Nanobody replacements at the surface of a DUF4258 protein

A tyrosine stands on one of the strands of the target, a DUF4258 domain-containing protein from Pseudomonadota, offering a binder both an aromatic ring and a polar tip. Valines and threonines lie on the strands nearby, and a neighbouring loop is rich in arginine and histidine. The binder is a 113-residue nanobody. Every structure and verdict on binding here comes from computation, and none from experiment.

The target sequence is: MNITHHGELRQQQRGIPSAIVDLVLTYGSRVYDNQGGVTKYLDRRSRKAIERDKGREFVKRYSNQMNVYVVQSAIDGRVITCGHRHTRINRH

The starting nanobody is: QVQLQESGGGLVQPGGSLRLSCAASGTILRINAVGWYRQAPGKERELVASINPLNETKYAESVEGRFTISRDNVKNTLYLQMNSLKPEDTAMYYCRDETMGSWGQGTQVTVSS

Predicted structure:
Amino acid sequence: MNITHHGELRQQQRGIPSAIVDLVLTYGSRVYDNQGGVTKYLDRRSRKAIERDKGREFVKRYSNQMNVYVVQSAIDGRVITCGHRHTRINRH
Amino acid sequence: QVQLQESGGGLVQPGGSLRLSCAASGTILRINAVGWYRQAPGKERELVASINPLNETKYAESVEGRFTISRDNVKNTLYLQMNSLKPEDTAMYYCRDETMGSWGQGTQVTVSS
């Protein structure tokens, strides 16, 4: 593991509250990289589950901050990094 | 320390193709957001393409449909396939680890008729 999570902020991690990281860890869908990593993110199903548990006002309040991913070690469950997703908003 | 080494640049005719490579050490490309940037003489450095751990890609409008970003997680190498090259694509191309904020030294691409 070449990256430390203690005492140093990454450029890509800036502006992601720990509460949002916790949401991704709790409700997120998973993609495995087959090399010891799991990437988690919030999809439509995740957001519906959050809404069911925490209410629509909560989701509405934080929706602009939910488009993130979290990379977690499949070996020890430790958060390795997080960042912002690439999304395209079509307004045709 | 993160080290990024670009290669594959050169001189090519309009309409030609090049493939850029970026070998990384001191970082793991499969878990980081990474991308390609370019800088033409007299212009500011601009994003060309990026890819994240979810394999989501983003392209500058000027290169979409012509360039393809990819990575090889086994070799820890980032690629940029550049097709249908135009003189306007002439620039120094840089690999960047977006997560760490690290830059490579760059490789020159020159498209000349």
């Amino acid at each position: 593991m070449n990256i430390t999570h203690h005492g140093e902020l990454r450029q890509q991690q800036r502006g992601i509250p720990s509460a949002i990281v916790d949401l991704v860890l709790t409700y997120g869908s998973r993609v495995y990289d087959n090399q010891g990593g799991v990437t988690k993110y919030l999809d439509r199903r995740s957001r519906k589950a959050i809404e069911r548990d925490k209410g629509r006002e909560f989701v509405k309040r934080y929706s602009n901050q939910m488009n993130v991913y979290v990379v977690q070690s499949a070996i020890d469950g430790r958060v390795i990094t997080c960042g912002h997703r690439h999304t395209r908003i079509n307004r045709h | 320390q993160v080290q990024l080494q670009e290669s594959g640049g050169g001189l090519v005719q309009p309409g030609g193709s090049l493939r850029l490579s970026c070998a990384a050490s001191g970082t793991i490309l499969r878990i980081n957001a990474v991308g390609w940037y370019r800088q033409a003489p007299g212009k500011e450095r601009e994003l060309v393409a990026s890819i994240n751990p979810l394999n989501e890609t983003k392209y500058a409008e000027s290169v979409e449909g012509r360039f393809t970003i990819s990575r090889d997680n086994v070799k820890n190498t980032l690629y940029l396939q550049m097709n249908s090259l135009k003189p306007e694509d002439t620039a120094m191309y840089y690999c960047r680890d977006e997560t760490m904020g690290s830059w490579g030294q760059g490789t020159q691409v020159t498209v000349s008729s």

Residues are numbered sequentially, without an antibody scheme. The tyrosine is the target's Y69, and the nanobody starts with its CDR2 loop against it and CDR1 beside the target's D33, Q35 and V71. Each candidate carries one or more replacements in the nanobody and is compared with the working design, the best so far.

The first candidate combines P53T in CDR2 with G101R in CDR3. P53 rests on the target's Y69 and V71, while G101 only grazes its Q11. The pair is predicted to diminish binding greatly and is discarded. The model cannot place the nanobody reliably. Losing proline's rigid ring may loosen CDR2, but the added arginine could equally be responsible.

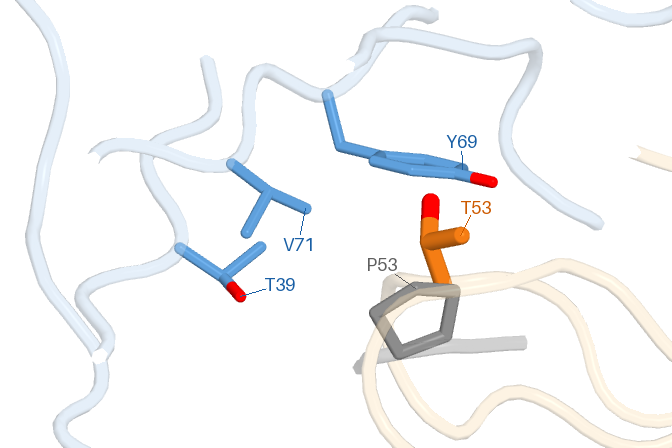
P53T, laid onto the earlier design's pose near T39, Y69 and V71, with the old side chain gray, the new one orange and target residues blue. Dashes in these pictures mark polar contacts in a single prediction; the description keeps to bonds found in a majority of the models.

Next comes L54P, at a CDR2 leucine that nestles among the target's T39, Y41, Y69 and R85. The result is a predicted loss, so leucine stays. Proline touches V31 and T39 of the target, and the binder's N52 gains hydrogen bonds to H86 and the backbone of H84. These apparently do not make up for a side chain too short to reach the tyrosines.

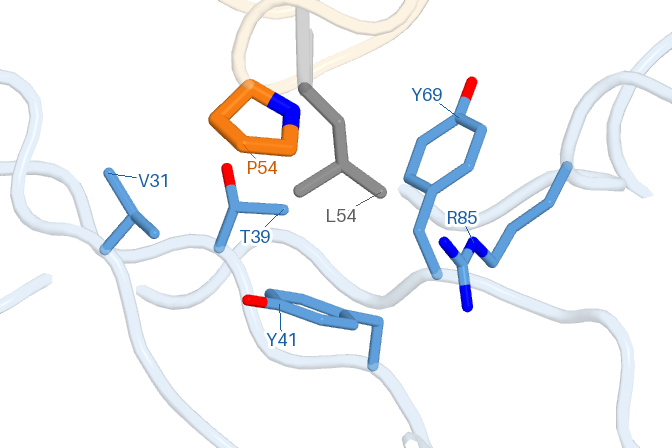
L54P among the target's V31, T39, Y41, Y69 and R85.

E56W replaces a CDR2 glutamate that lies along the target's R85 and H86, forming a salt bridge with the former and a hydrogen bond to the backbone of the latter. By the model, this candidate is far less likely to bind. No dependable arrangement emerges, plausibly because tryptophan has no negative charge to pair with the arginine.

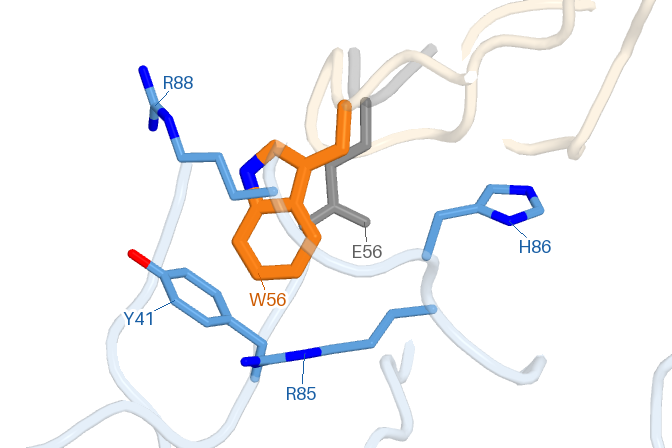
E56W beside the target's R85, H86 and R88.

In CDR1, A33H enlarges an alanine that just brushes the target's Q12 and Y69. The candidate is inferior by the score and is set aside. Its placement is uncertain, and the alanine's faint contacts do not explain why.

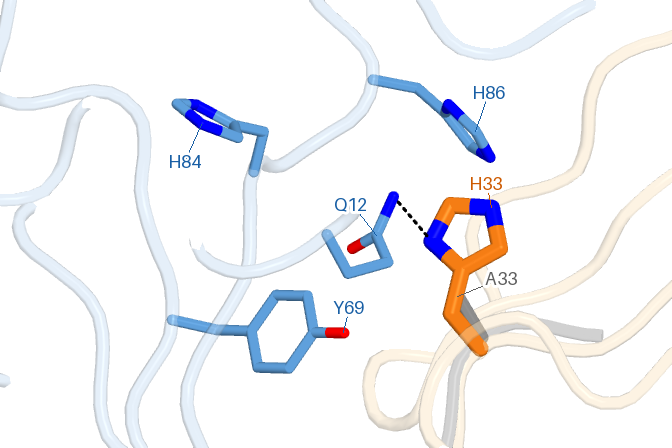
A33H near the target's Q12, Y69, H84 and H86.

E56Y and K58N together remove the glutamate paired with the target's R85 and a CDR2 lysine that leans on its H86. A large predicted loss follows, with no trustworthy model of the complex. The missing salt bridge is again a reasonable suspect, although the lysine's share cannot be separated.

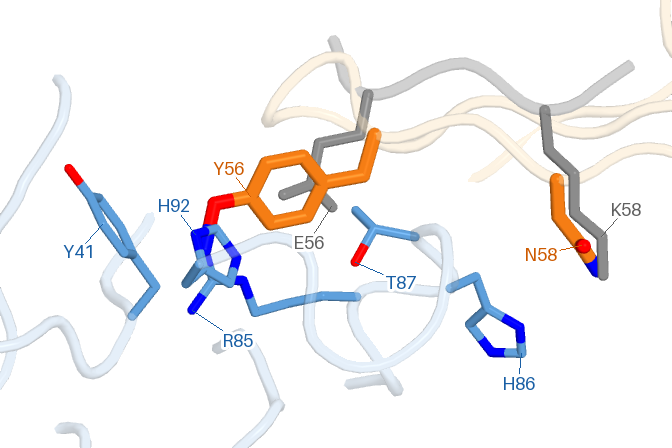
E56Y and K58N with the target's Y41, R85, H86 and T87.

L54Y puts an aromatic ring where leucine meets the target's T39, Y41, Y69 and R85. It is predicted to diminish binding sharply. The nanobody finds no settled position, which suggests that a long, flat side chain fits poorly where a branched one sat.

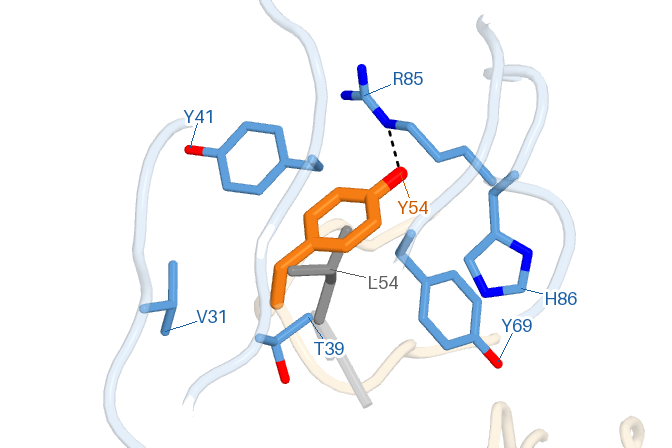
L54Y amid the target's T39, Y41, Y69 and R85.

The next candidate pairs L54F, at the same leucine, with Y59Q, at a CDR2 tyrosine that has no lasting contact with the target. It is far inferior by the score, and its docking is unreliable. Phenylalanine lacks tyrosine's hydroxyl, so the ring itself may be the difficulty, though Y59Q could also disturb the nanobody.

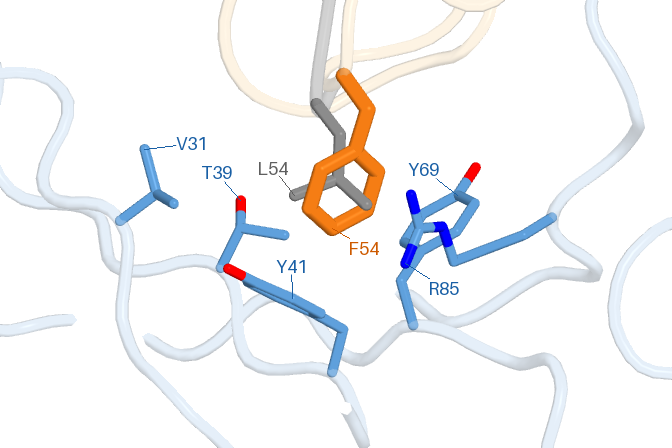
L54F beside the target's V31, T39, Y41 and Y69.

T27V alters a CDR1 threonine that stays clear of the target, while E56D shortens the glutamate that reaches its R85 and H86. The model finds this candidate much less likely to bind and cannot position it with confidence. Aspartate keeps the charge but is one carbon shorter, so reach may matter too, if T27V is harmless.

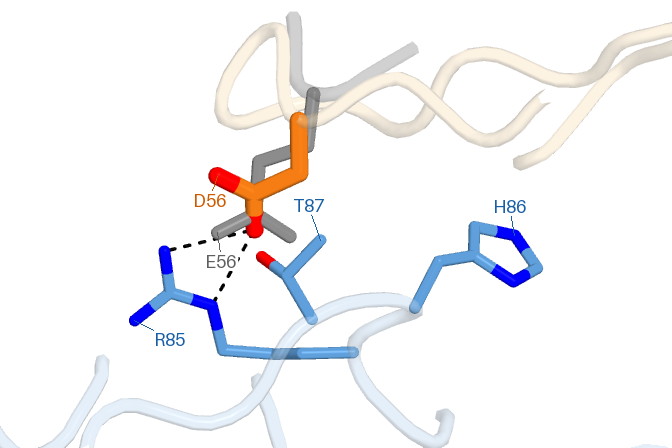
E56D facing the target's R85, H86 and T87.

A33L and L54F enlarge both the alanine near the target's Q12 and the leucine between its Y41 and Y69. The predicted loss is large, and the complex is unresolved. This resembles the other candidates with an aromatic residue at 54 and says little about A33L itself.

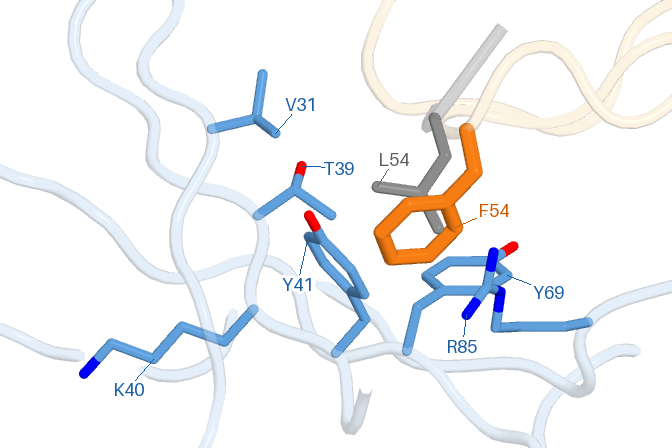
L54F with the target's T39, Y41, Y69 and R85.

E56D, at the salt bridge to the target's R85, is then joined by M100R, at a CDR3 methionine resting against its R10. Together they are predicted to diminish binding severely, leaving the starting nanobody as the working design. No credible placement results. Either a shortened acid or a positive charge brought near R10 could account for this.

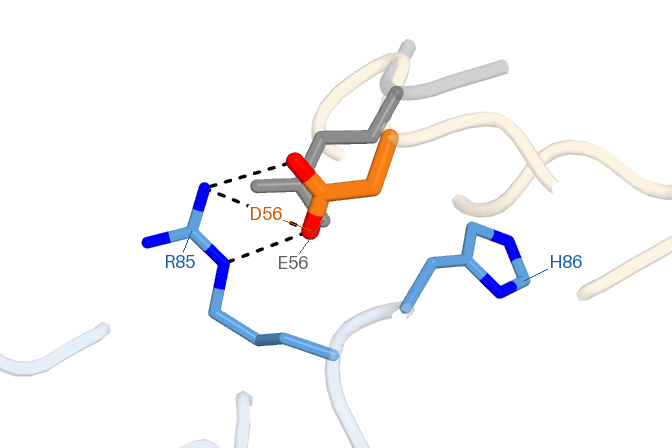
E56D next to the target's R85 and H86.

I31Y replaces a CDR1 isoleucine that touches the target's V71. It is predicted to boost binding, and the candidate becomes the working design. Tyrosine keeps V71 and extends to I80, while its backbone forms a hydrogen bond with T81. The ring probably covers more of this hydrophobic strand surface than isoleucine can.

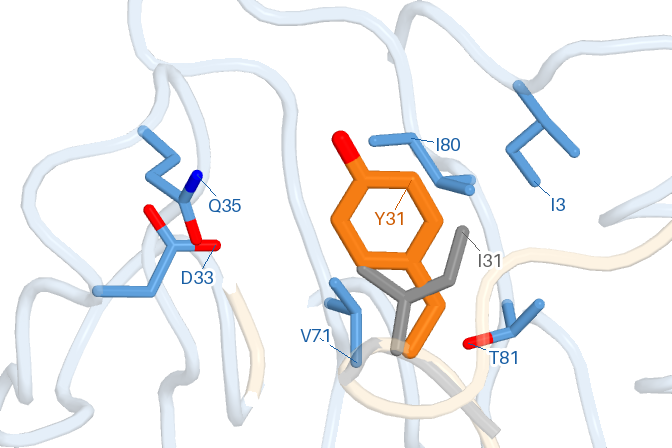
I31Y over the target's V71, I80 and T81.

On this background, L54Y is combined with E98K. The leucine adjoins the target's T39, Y41, Y69 and R85, whereas the CDR3 glutamate makes no persistent contact. The candidate is far inferior by the score and has no well-defined binding mode. L54Y fared similarly alone, so the charge reversal is not needed to explain the result.

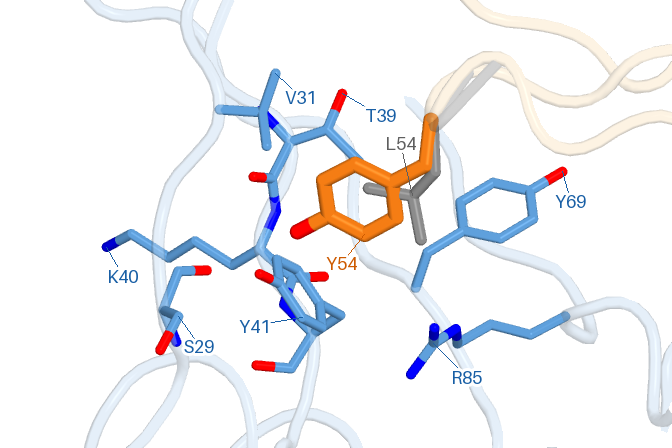
L54Y, laid onto the earlier design's pose, near the target's T39, Y41, Y69 and R85.

Y31I takes away the tyrosine that meets the target's V71, I80 and T81, and N55D changes a CDR2 asparagine with no regular partner. The outcome is a predicted loss, so neither is kept. Isoleucine retains only V71, and the aspartate finds nothing steady to touch, making the reduced coverage at 31 the likelier cause.

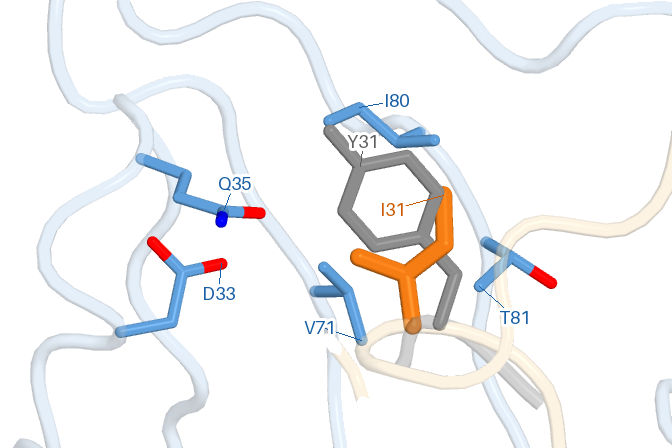
Y31I beside the target's V71, I80 and T81.

L54F is now tested alone, in the hollow lined by the target's T39, Y41, Y69 and R85. By the model, the nanobody is far less likely to bind. Its position is once more indeterminate. With no second replacement involved, the inference is firmer that an aromatic ring does not suit this space, even without a hydroxyl.

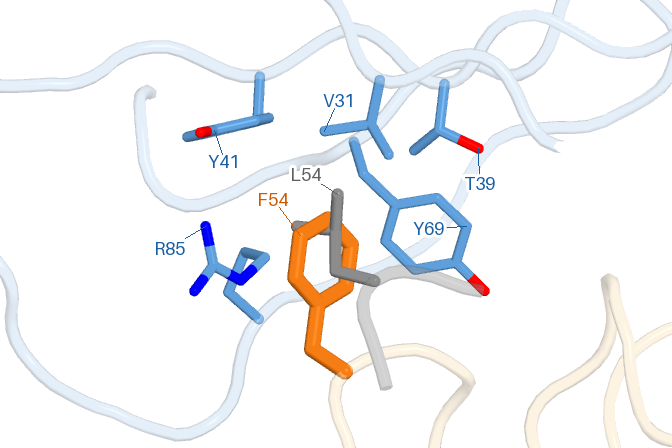
L54F surrounded by the target's V31, T39, Y41, Y69 and R85.

N32Q lengthens a CDR1 asparagine that skims the target's Y69 and T81, and K58S trims the lysine lying against its H86. The pair yields a predicted gain, and both enter the working design. Glutamine touches just as lightly, and serine has no steady partner. The binder's T99 now meets Q12, but S50 loses its hydrogen bond to H86, N52 eases off Y69, and E56 lies less closely along R85. These contacts do not explain the gain. Removing a positive charge near the arginine-rich loop may help, but neither replacement is isolated.

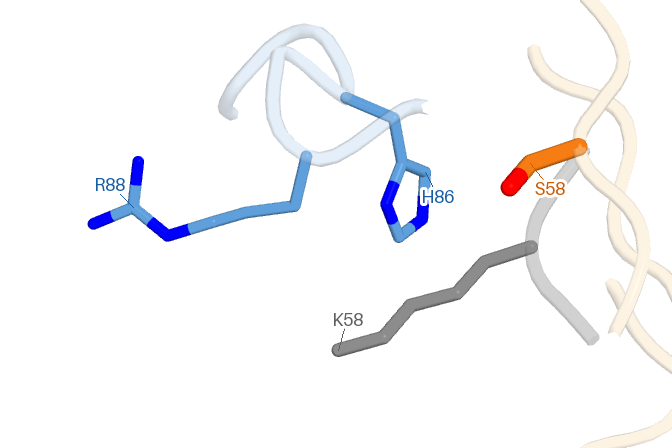
K58S near the target's H86 and R88.

Y31I returns by itself, removing the ring that spans the target's V71 and I80. This candidate is inferior by the score, and tyrosine remains. Isoleucine again reaches only V71; the binder's L54 also loses touch with V31, and its R96 loses a hydrogen bond to Q11. The larger side chain seems to help seat the wider interface.

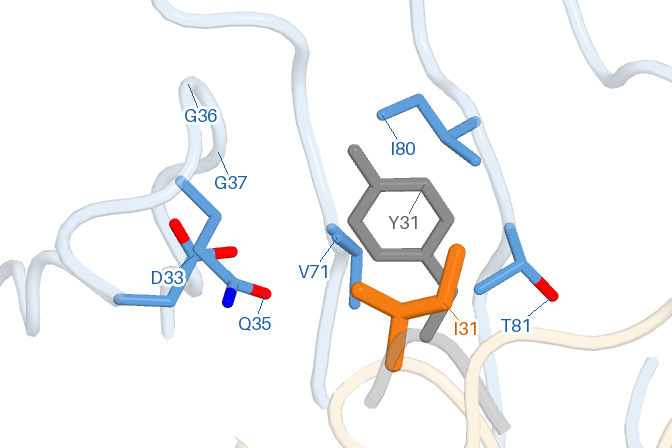
Y31I with the target's D33, V71, I80 and T81.

Y31P is paired with N52D, changing that same tyrosine and a CDR2 asparagine at the fringe of the target's Y69 and R85. They are predicted to diminish binding substantially. The nanobody shifts, with proline against D33 and V71 and aspartate against Y69. The binder's A33 parts from Q12, L54 from Y69, and R96 from Q11. Proline may cover too little or distort CDR1, though N52D could contribute.

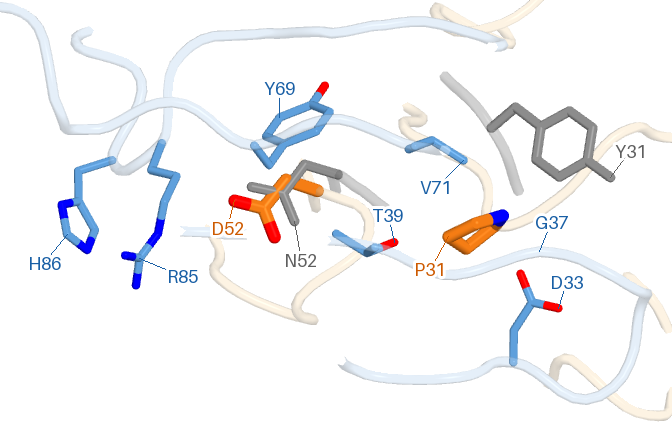
Y31P and N52D near the target's D33, Y69, V71 and R85.

Y31A and A33P replace the tyrosine on the target's V71 and I80 and the alanine now resting on its Q12. Another large predicted loss results. The nanobody moves, and both new residues make only glancing contact. Its S58 gains a hydrogen bond to the T87 backbone and T99 meets L9, but the hydrogen bonds from R30 to Q35 and from R96 to Q11 disappear, as does the contact of M100 with R10. An uncovered hydrophobic patch and a constrained loop are both plausible causes.

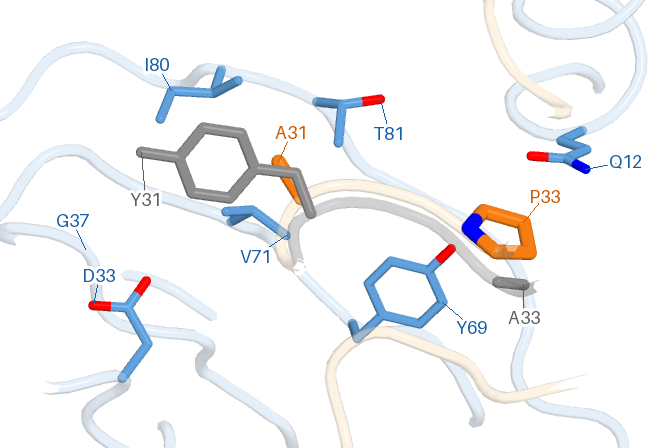
Y31A and A33P by the target's Q12, Y69, V71 and I80.

Y31W and A33Y act on the same positions, facing the target's V71 and I80 and its Q12 respectively. The candidate is superior by the score and becomes the working design. Tryptophan keeps V71 and I80, spreads over Q35, G36 and G37, and forms a hydrogen bond with D33, while the new tyrosine lies against Q12. The binder's I28 meets Q35, N52 settles on Y69, and E56 on R85, although R30 gives up its salt bridge to D33 and its hydrogen bonds to Q35. Tryptophan's broad ring and hydrogen-bond donor appear well matched to this patch, but the credit belongs to the pair.

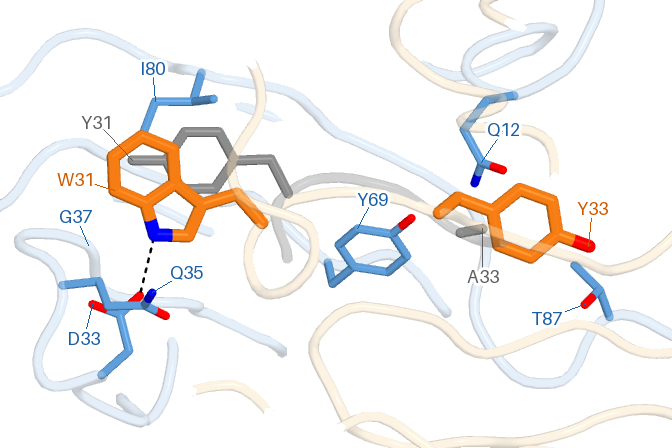
Y31W and A33Y with the target's Q12, D33, Q35, G37 and I80.

This last candidate is the best overall. It differs from the start by I31W, N32Q, A33Y and K58S, has a confidently modelled interface, and is far more likely to bind, by the model.

Its sequence is: QVQLQESGGGLVQPGGSLRLSCAASGTILRWQYVGWYRQAPGKERELVASINPLNETSYAESVEGRFTISRDNVKNTLYLQMNSLKPEDTAMYYCRDETMGSWGQGTQVTVSS

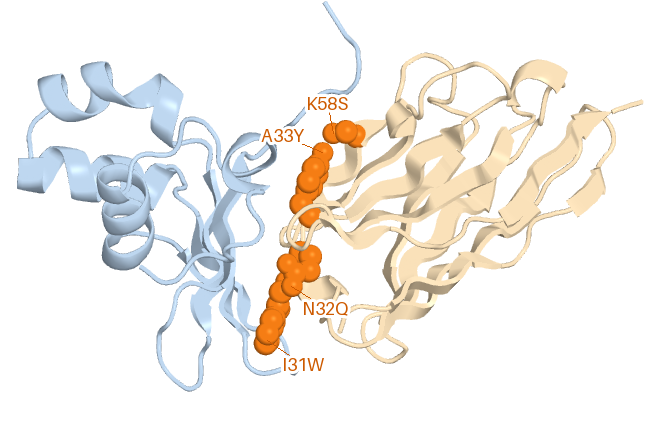
The whole final complex, with the target pale blue, the nanobody pale orange and side chains that differ from the start as orange spheres.

The predictions favor a large aromatic residue at binder position 31, covering the target's V71 and I80: tyrosine outdoes isoleucine, and the best design has tryptophan, which also reaches D33. At 54 they favor leucine, fitted among the target's T39, Y41, Y69 and R85, and at 56 a glutamate long enough to pair with R85 and bond to the H86 backbone. With less certainty, since none is tested alone, they support proline at 53 against Y69 and V71, tyrosine at 33 against Q12, glutamine at 32, and serine at 58, which ends up beside the target's T87 and I89. They argue against small residues at 31, histidine at 33, proline or aromatic rings at 54, and removing or shortening the acidic side chain at 56.